# Designing a nanobody against bacterial acireductone dioxygenase

A leucine on a short helix is the landmark of this site on bacterial acireductone dioxygenase, an enzyme of the methionine salvage pathway. The starting nanobody surrounds it with aromatic side chains and an arginine, while its CDR3 loop lies against nearby strands and loops of the target.

Target sequence: MKGSRVNLKDAFEKVTFLEDRTPEHSLSGEGEDAFATLSEYRDGGVFIAHYEGKSEWERHPGDELVHVLEGQTTIFLLNGDDETLISLSAGELVVVPENVWHRFDTPSGVKVMTVTPQPTEHSIERPDN

Starting nanobody: QVQLVESGGGLVQAGGSLRLSCAASGFPFSIALFRWYRQAPGKEREWVAAIFTGNGSQYYADSVKGRFTISRDNAKNTVYLQMNSLKPEDTAVYYCNVNDGTFGFGLGNYWGQGTQVTVSA

In silico complex, binder last:
């Protein structure tokens, strides 16, 4: 909720750790308690997640801030048939550009905060860009 | 305002068919992940099927594969669930769902009011 303080340590205590995340989890919403909305922000929100495994492909209608608080993840940004890989560890961030398809591979676990415009477009399969 | 309105439920004998509709408004229909869920009395809500309205990709729970088909009509902002070879265990309230965020999370998780499907032996 805007205008209210959020303590991130406390917020992460309220989410569960999702092990073995797969892209198909997004289809049913299984594992949703590993994710939380902390606040509205413009046309989107501030979100946190705690998981290990692989995400589906996503893109957003504006730039997304991705900030790793614990652990590590690799972001794959799609550029035609090529992918750009960006590794993020605790204390690091990246801005994912508007309308760029991306996915995350998190082999050992991550606690991540994002600032994400919405709605998000999803794909299980690698999208045709 | 996002609205999802289900219709097409009813009473049908085992082996019969029904087609459910989910009319959507107030949301960018053509880039969404729409889902059908169902909830039988005394049971937890369960996922049935999903469709990405952009590319038309369809996904199904094992319990309904081969019997149910999810589809969309982007011109009518409507998602359908064709249910064939219905069994008594398909009896439930069926709900349409859309979410505007990552992993089905976001600021809005929108549900219809549900439509009752009853399959008699």
């Amino acid at each position: 909720m805007k205008g209210s303080r959020v303590n991130l340590k406390d917020a992460f205590e309220k989410v569960t750790f999702l092990e073995d995340r797969t892209p198909e989890h997004s289809l049913s919403g299984e594992g949703e308690d590993a994710f939380a909305t902390l606040s509205e922000y413009r046309d989107g929100g501030v979100f946190i997640a705690h998981y290990e495994g692989k995400s589906e492909w996503e893109r957003h209608p504006g730039d997304e801030l991705v900030h790793v608080l614990e652990g590590q993840t690799t972001i794959f940004l799609l550029n035609g048939d090529d992918e750009t890989l960006i590794s993020l560890s605790a204390g690091e961030l990246v801005v994912v550009p508007e309308n760029v398809w991306h996915r995350f591979d998190t082999p050992s676990g991550v606690k991540v905060m994002t600032v994400t415009p919405q709605p998000t477009e999803h794909s299980i399969e690698r999208p045709d860009n | 305002q996002v609205q999802l309105v289900e219709s097409g439920g009813g009473l049908v004998q085992a082996g019969g068919s029904l087609r459910l509709s989910c009319a959507a408004s107030g949301f960018p229909f053509s880039i969404a992940l729409f889902r059908w869920y169902r909830q039988a009395p005394g049971k937890e809500r369960e996922w049935v099927a999903a469709i990405f309205t952009g590319n038309g990709s369809q996904y199904y729970a094992d319990s309904v594969k081969g019997r149910f088909t999810i589809s969309r009509d982007n011109a009518k902002n409507t998602v359908y669930l064709q249910m064939n070879s219905l069994k008594p265990e398909d009896t439930a309230v069926y709900y349409c769902n859309v979410n505007d965020g990552t992993f089905g999370f976001g600021l809005g998780n929108y549900w219809g009011q549900g439509t009752q499907v009853t399959v008699s032996a």

Residues are numbered sequentially along each chain, so nanobody positions do not follow an antibody numbering scheme. All structures and binding effects here are computed estimates that only experiments could confirm.

## 1. G54N/G106T

The binder's Gly54 in CDR2 becomes asparagine, and Gly106 in CDR3 becomes threonine. Neither glycine has a lasting contact with the target. In silico, the variant's affinity improves over the starting design, and both swaps carry forward.

Asn54 rests against the target's Glu121 and hydrogen-bonds to it, while Thr106 bonds to the target's Thr37. Giving these polar groups partners probably helps, though the two contributions cannot be separated.

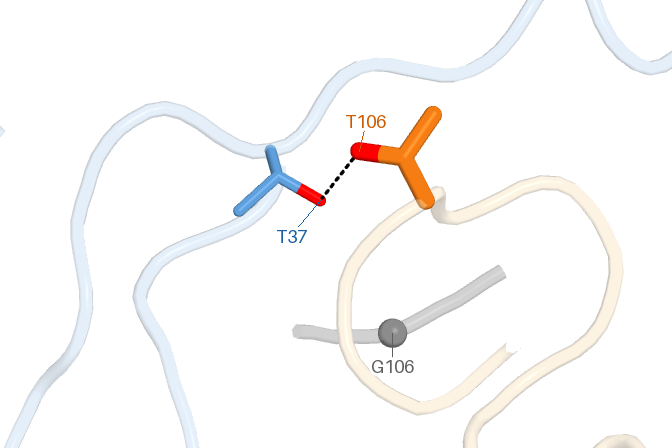
G106T beside target Thr37, with the old binder laid onto the new pose, the old residue in gray, the new in orange and the target in blue. Dashes in these pictures mark polar contacts in a single prediction; the text goes by what most predictions agree on, which may be fewer bonds.

## 2. N109P

Proline replaces the binder's Asn109, a CDR3 residue that only grazes the target's Glu32. This variant is one to drop: it is predicted to bind far worse.

Pro109 makes no stable contact, and the backbone hydrogen bond between binder Asp100 and target Thr120 disappears. Proline restricts the backbone and lacks an amide hydrogen, so it may distort CDR3 from its base.

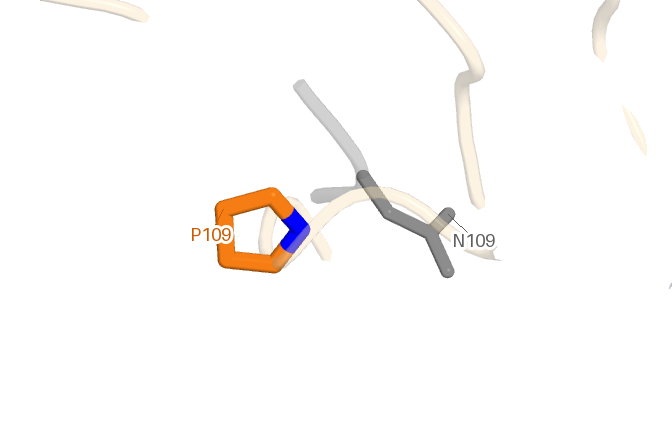
N109P, with the old binder laid onto the new pose and no target residue near enough to draw.

## 3. F105S

The binder's Phe105, in CDR3, lies against the target's Phe35, Ala36 and Phe47 and is swapped for serine. The prediction for F105S is a better binder, and the swap is kept.

Ser105 still touches target Phe47 and hydrogen-bonds to Gln118. Nearby, binder Thr102 gains bonds to the target's Glu58 and Thr120. A small polar residue may let the loop settle more closely than the bulky ring allows.

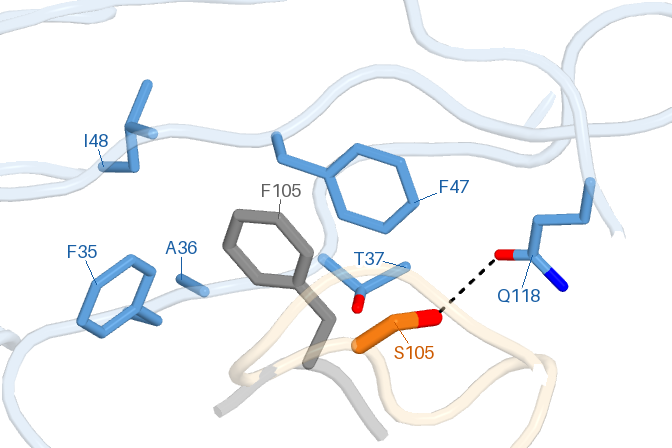
F105S among target Phe35, Ala36, Phe47 and Gln118.

## 4. R35G

The binder's Arg35, in CDR1, becomes glycine. The arginine hydrogen-bonds to the backbone of the target's Ser26 and Leu27 and leans on that leucine. Modelled binding under R35G is severely impaired, so arginine stays.

Gly35 keeps none of these contacts. Backbone carbonyls near the end of a helix are good partners for a positively charged donor, and the swap probably removes such an anchor.

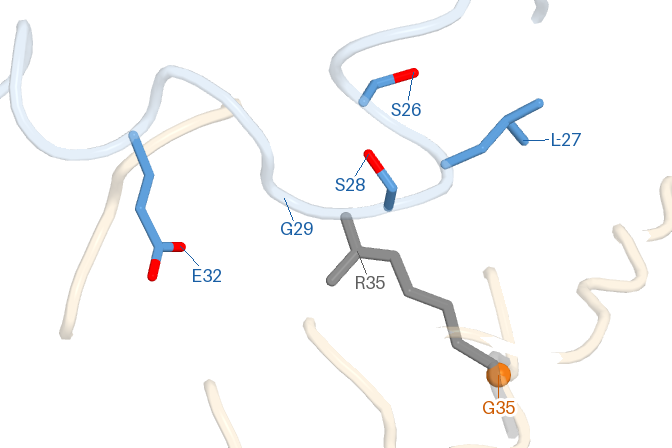
R35G beside target Ser26, Leu27, Ser28, Gly29 and Glu32.

## 5. D100L

Leucine replaces the binder's Asp100 in CDR3, which sits against the target's Pro119 and pairs backbone to backbone with Thr120. Of the best design so far and this variant, the better predicted binder is the variant, which carries forward.

Leu100 makes the same contacts, and binder Phe52 regains a contact with target Ser123. The contacts explain little, but removing a negative charge close to the target's Glu121, or no longer burying a carboxylate, could account for the gain.

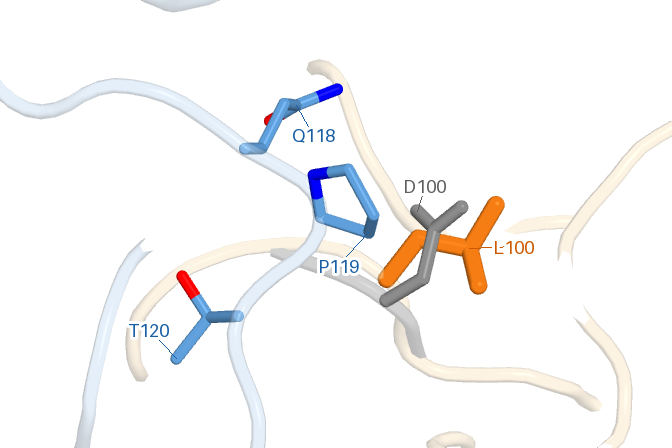
D100L next to target Gln118, Pro119 and Thr120.

## 6. I31N/Y59W

The binder's Ile31 in CDR1, touching target Pro119 and Glu121, becomes asparagine. Its Tyr59 in CDR2, touching target Leu27 and Ile124, becomes tryptophan. The variant is computed to perform worse than the best design so far, and neither swap is kept.

Trp59 retains the tyrosine's partners, but binder Asn31 and Pro28 both lose touch with target Pro119. Thinner nonpolar cover on that proline is a plausible cause, although the larger ring could also be responsible.

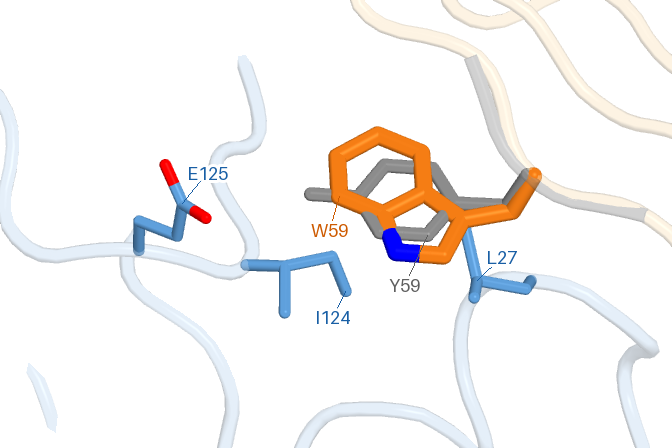
Y59W with target Leu27, Ile124 and Glu125.

## 7. F103G

The binder's Phe103, in CDR3, becomes glycine. It touches the target's His25, Ser26, Gly29, Gly31, Glu32 and Phe35, and its backbone bonds to Glu58. In silico, affinity is on par with the best design so far, which keeps its phenylalanine.

Gly103 retains only the backbone bond. Binder Thr102 and Thr106 lose their bonds to target Thr120 and Thr37, respectively, while binder Asn109 gains one to target Glu32. The contacts do not explain why so much loss is tolerated.

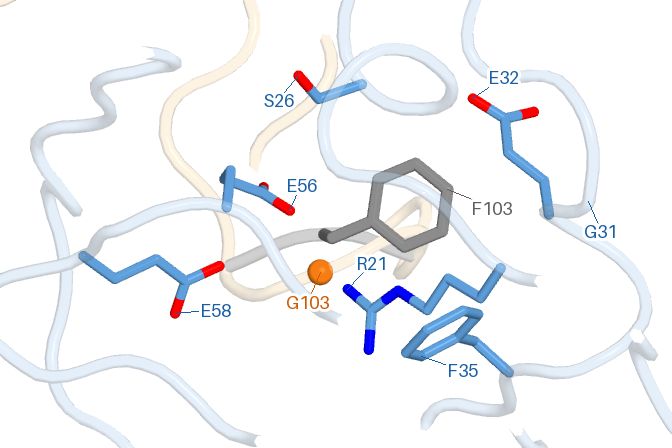
F103G with target residues including Ser26, Gly31, Glu32, Phe35 and Glu58.

## 8. F103L

The same binder Phe103, spanning the target's helical stretch and Phe35, now becomes leucine. This variant is dropped, as it is expected to bind worse.

Leu103 still reaches target His25, Gly29 and Phe35, but its backbone bond to Glu58 is gone. Binder Thr102 also lets go of target Phe47, Glu58 and Thr116. The branched side chain may shift the loop in a way that neither a flat ring nor glycine does.

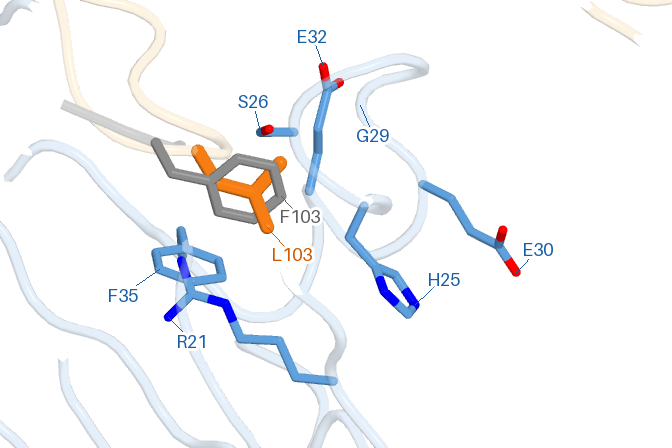
F103L with target residues including His25, Ser26, Gly29, Glu32 and Phe35.

## 9. P28M/F52K

Methionine replaces the binder's Pro28, a CDR1 residue resting on target Pro119. Lysine replaces its Phe52, which in CDR2 bridges target Leu27, His122, Ser123 and Ile124. The result is a worse binder by prediction, and both swaps are discarded.

Met28 finds no lasting partner, Lys52 makes only a hydrogen bond to the backbone of target His122, and binder Asn54 loses its bond to target Glu121. A charged chain probably suits this largely nonpolar patch poorly, but either swap could contribute.

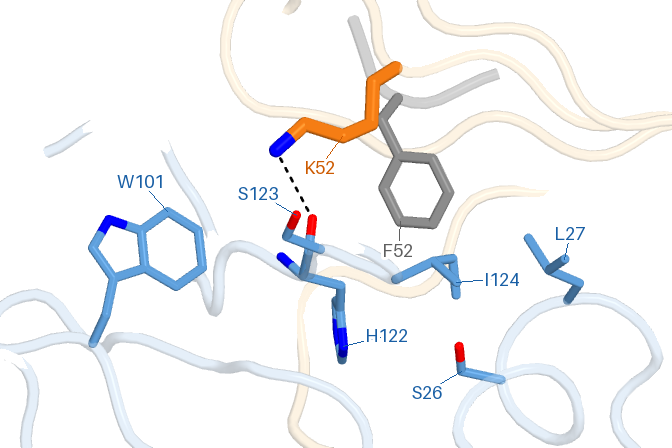
F52K among target Ser26, Leu27, Trp101, His122, Ser123 and Ile124.

## 10. G108T

The binder's Gly108, in CDR3, just brushes the target's Gln118 and becomes threonine. Predicted binding under G108T is impaired, and glycine remains.

Thr108 sits against that glutamine, but binder Thr102 loses target Thr116 and binder Leu107 loses target Phe47. The added bulk, or the loss of glycine's backbone freedom, may nudge these neighbors out of place.

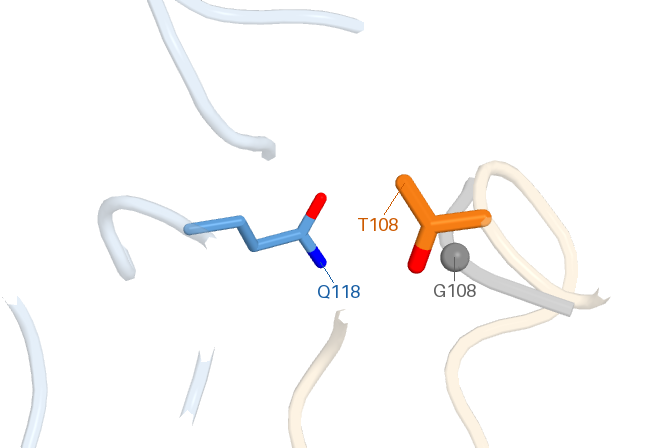
G108T beside target Gln118.

## 11. R35K

Lysine replaces the binder's Arg35, which grips the backbone of target Ser26 and Leu27. Between this variant and the best design so far, the latter is the better modelled binder and is retained.

Lys35 reaches the same partners, yet binder Pro28 loses target Pro119, and binder Thr102 loses target Phe47 and Thr120. Positive charge alone seems insufficient. Arginine's longer reach and flat, multi-donor head may position the whole binder better.

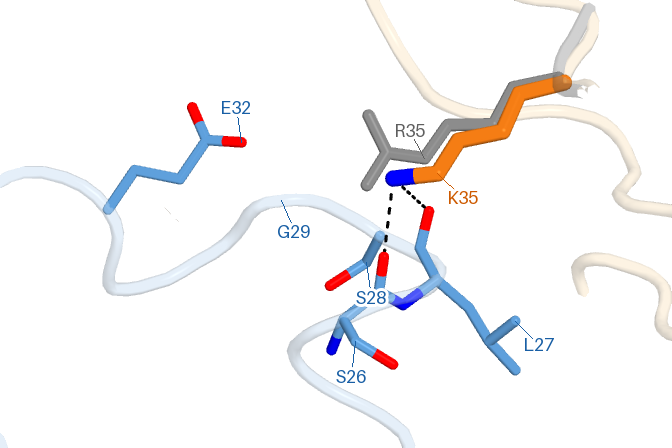
R35K facing target Ser26, Leu27, Ser28, Gly29 and Glu32.

## 12. T102S

The binder's Thr102, in CDR3, becomes serine. The threonine touches target Phe47 and Thr116, bonds to Glu58 and, through its backbone, bonds to Thr120. The variant is predicted to perform on par with the best design so far and is not adopted.

Ser102 keeps only the backbone bond, while binder Ser105 re-forms its intermittent bond to target Gln118. That gain may offset the lost side-chain contacts.

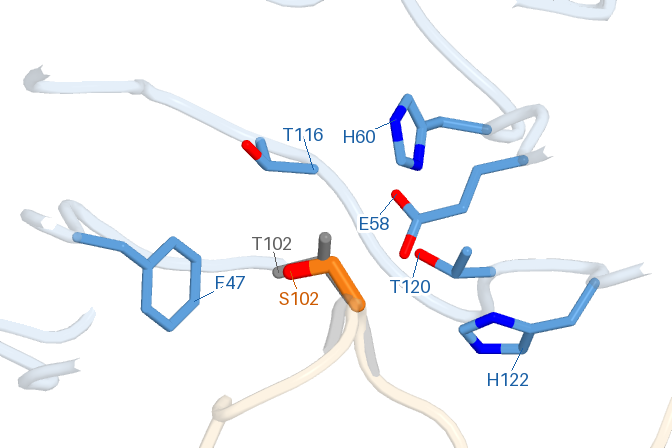
T102S among target Phe47, Glu58, His60, Thr116, Thr120 and His122.

## 13. F52G

The binder's Phe52, lying between target Leu27 and the stretch from His122 to Ile124, becomes glycine. In silico, affinity declines relative to the best design so far, so the ring stays.

Gly52 has no persistent contact, and binder Pro28 and Asn54 lose target Pro119 and Glu121, respectively. This lone swap suggests that the ring itself matters, probably by filling the space between two target segments.

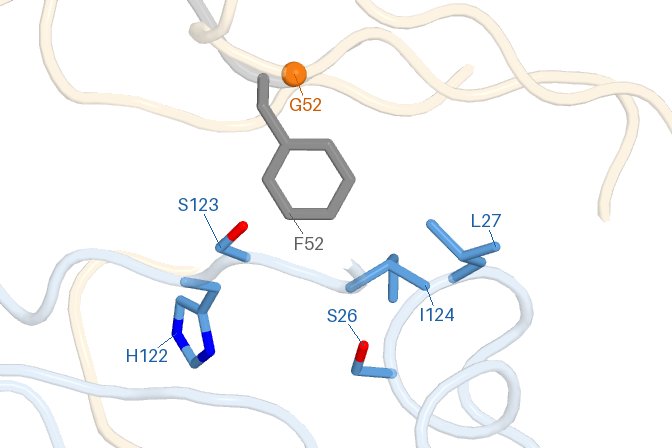
F52G with target Ser26, Leu27, His122, Ser123 and Ile124.

## 14. L100T

Threonine replaces the binder's Leu100, which rests on target Pro119 and shares a backbone bond with Thr120. The variant brings no predicted gain and no loss, and leucine remains.

Thr100 keeps the backbone bond but not the proline contact, and binder Ser105 again bonds to target Gln118. Since threonine serves about as well, leucine's advantage over aspartate more likely comes from losing the charge than from nonpolar packing.

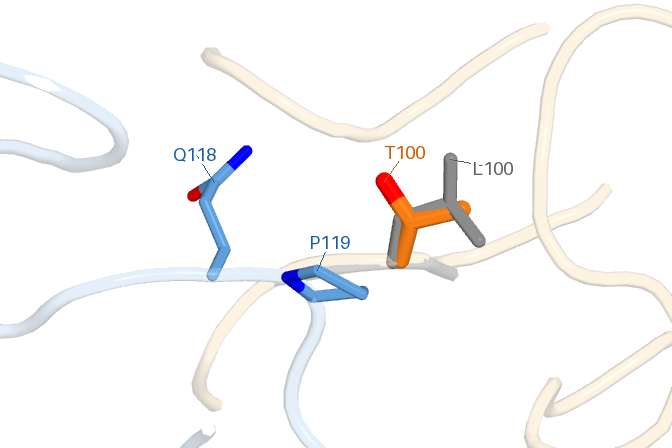
L100T next to target Gln118 and Pro119.

## 15. L33V

The binder's Leu33, in CDR1, has only glancing contact with target Ser26 and His122 and is shortened to valine. L33V gives essentially no change in computed binding and is not carried forward.

Val33 touches target His122, and binder Asn54 bonds to that histidine's backbone, while binder Pro28 leaves target Pro119. These small shifts appear to cancel.

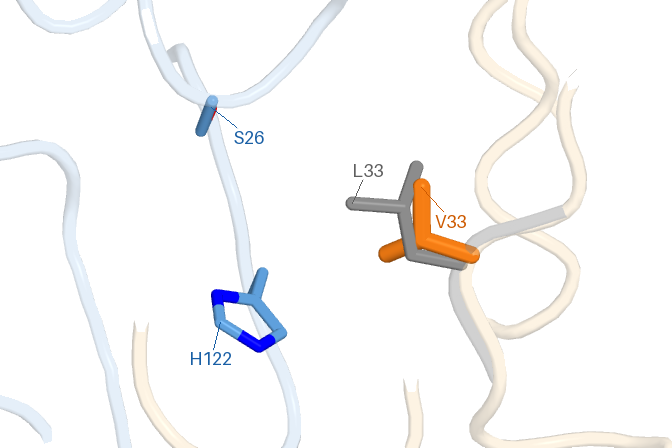
L33V with target Ser26 and His122.

## 16. N109D

The binder's Asn109, by now without a lasting target contact, becomes aspartate. Predicted binding under N109D is preserved, and the design keeps asparagine.

Asp109 also stays clear of the target. Tolerance of this similarly shaped residue supports the idea that proline's penalty here comes from the backbone.

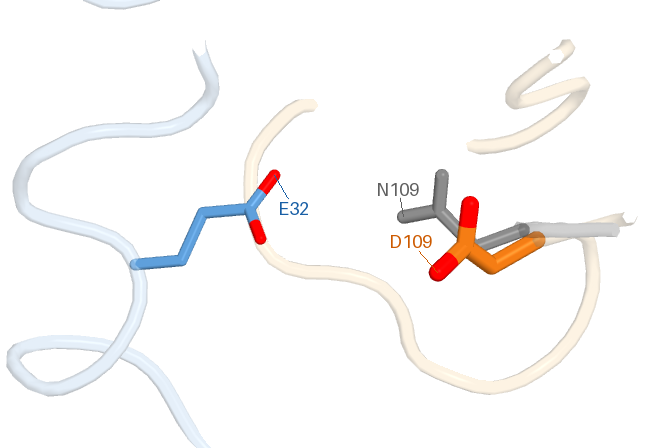
N109D near target Glu32.

## 17. F103A

Alanine replaces the binder's Phe103, whose ring lies along the target's helical stretch and Phe35. Of the two designs, the better predicted binder is the best design so far, which stands.

Ala103 keeps the backbone bond to target Glu58, while binder Thr102 and Thr106 lose the same bonds as with glycine. The contacts do not clearly explain why alanine fares worse. Glycine's flexibility may allow a compensation, such as the bond from binder Asn109 to target Glu32, that alanine and leucine do not.

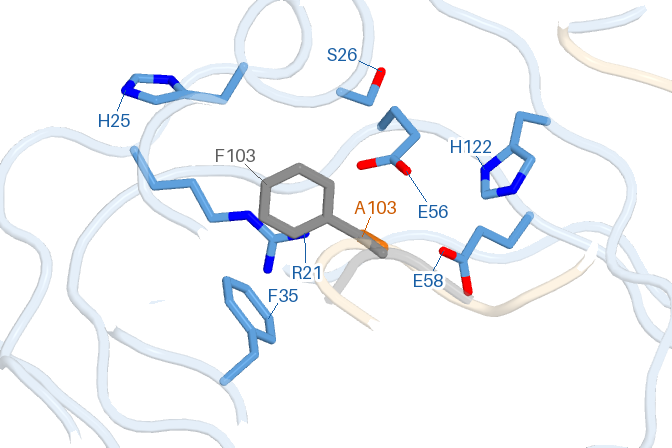
F103A with target residues including His25, Ser26, Phe35 and Glu58.

## 18. Y59M

The binder's Tyr59, against target Leu27 and Ile124, becomes methionine. The variant is modelled to perform on par with the best design so far, and tyrosine is retained.

Met59 touches target Glu24, Leu27 and Ser28. Binder Tyr37 and Trp47 lose their bonds to the target's helix backbone, while binder Ala50 and Phe52 gain contacts with that helix. This looks like an even trade of hydrogen bonds for packing.

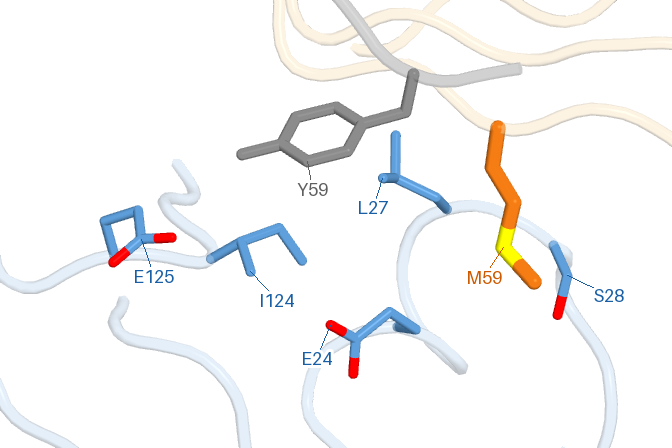
Y59M among target Glu24, Leu27, Ser28, Ile124 and Glu125.

## The final design

The best design overall is G54N/D100L/F105S/G106T. It is predicted to bind far better than the start, and its interface is modelled with confidence.

Final sequence: QVQLVESGGGLVQAGGSLRLSCAASGFPFSIALFRWYRQAPGKEREWVAAIFTNNGSQYYADSVKGRFTISRDNAKNTVYLQMNSLKPEDTAVYYCNVNLGTFGSTLGNYWGQGTQVTVSA

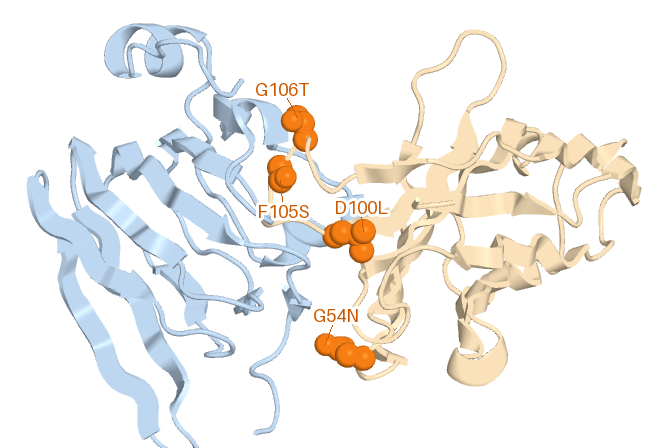
The final complex, with the target in pale blue, the binder in pale orange and the side chains that differ from the start as orange spheres.

## What this target wants

The predictions favor a binder that encloses the target's Leu27. Arginine at binder position 35 holds the helix backbone better than lysine, and phenylalanine at 52 bridges to the target's His122–Ile124 stretch. The binder's framework residues Tyr37 and Trp47 complete the enclosure, along with tyrosine or methionine at 59.

In CDR3, they favor an uncharged residue at 100, paired through its backbone with target Thr120, and small hydroxyl-bearing side chains at 102 and 105. Position 103 accepts phenylalanine or glycine. Binder Asn54 and Thr106, tested only together, supply hydrogen bonds to target Glu121 and Thr37.

The predictions argue against stripping the binder's side chains at 35 or 52, and against proline at 109, threonine at 108, and leucine or alanine at 103. Binder Pro28 and Ile31 are best left covering target Pro119, though that evidence comes only from paired swaps.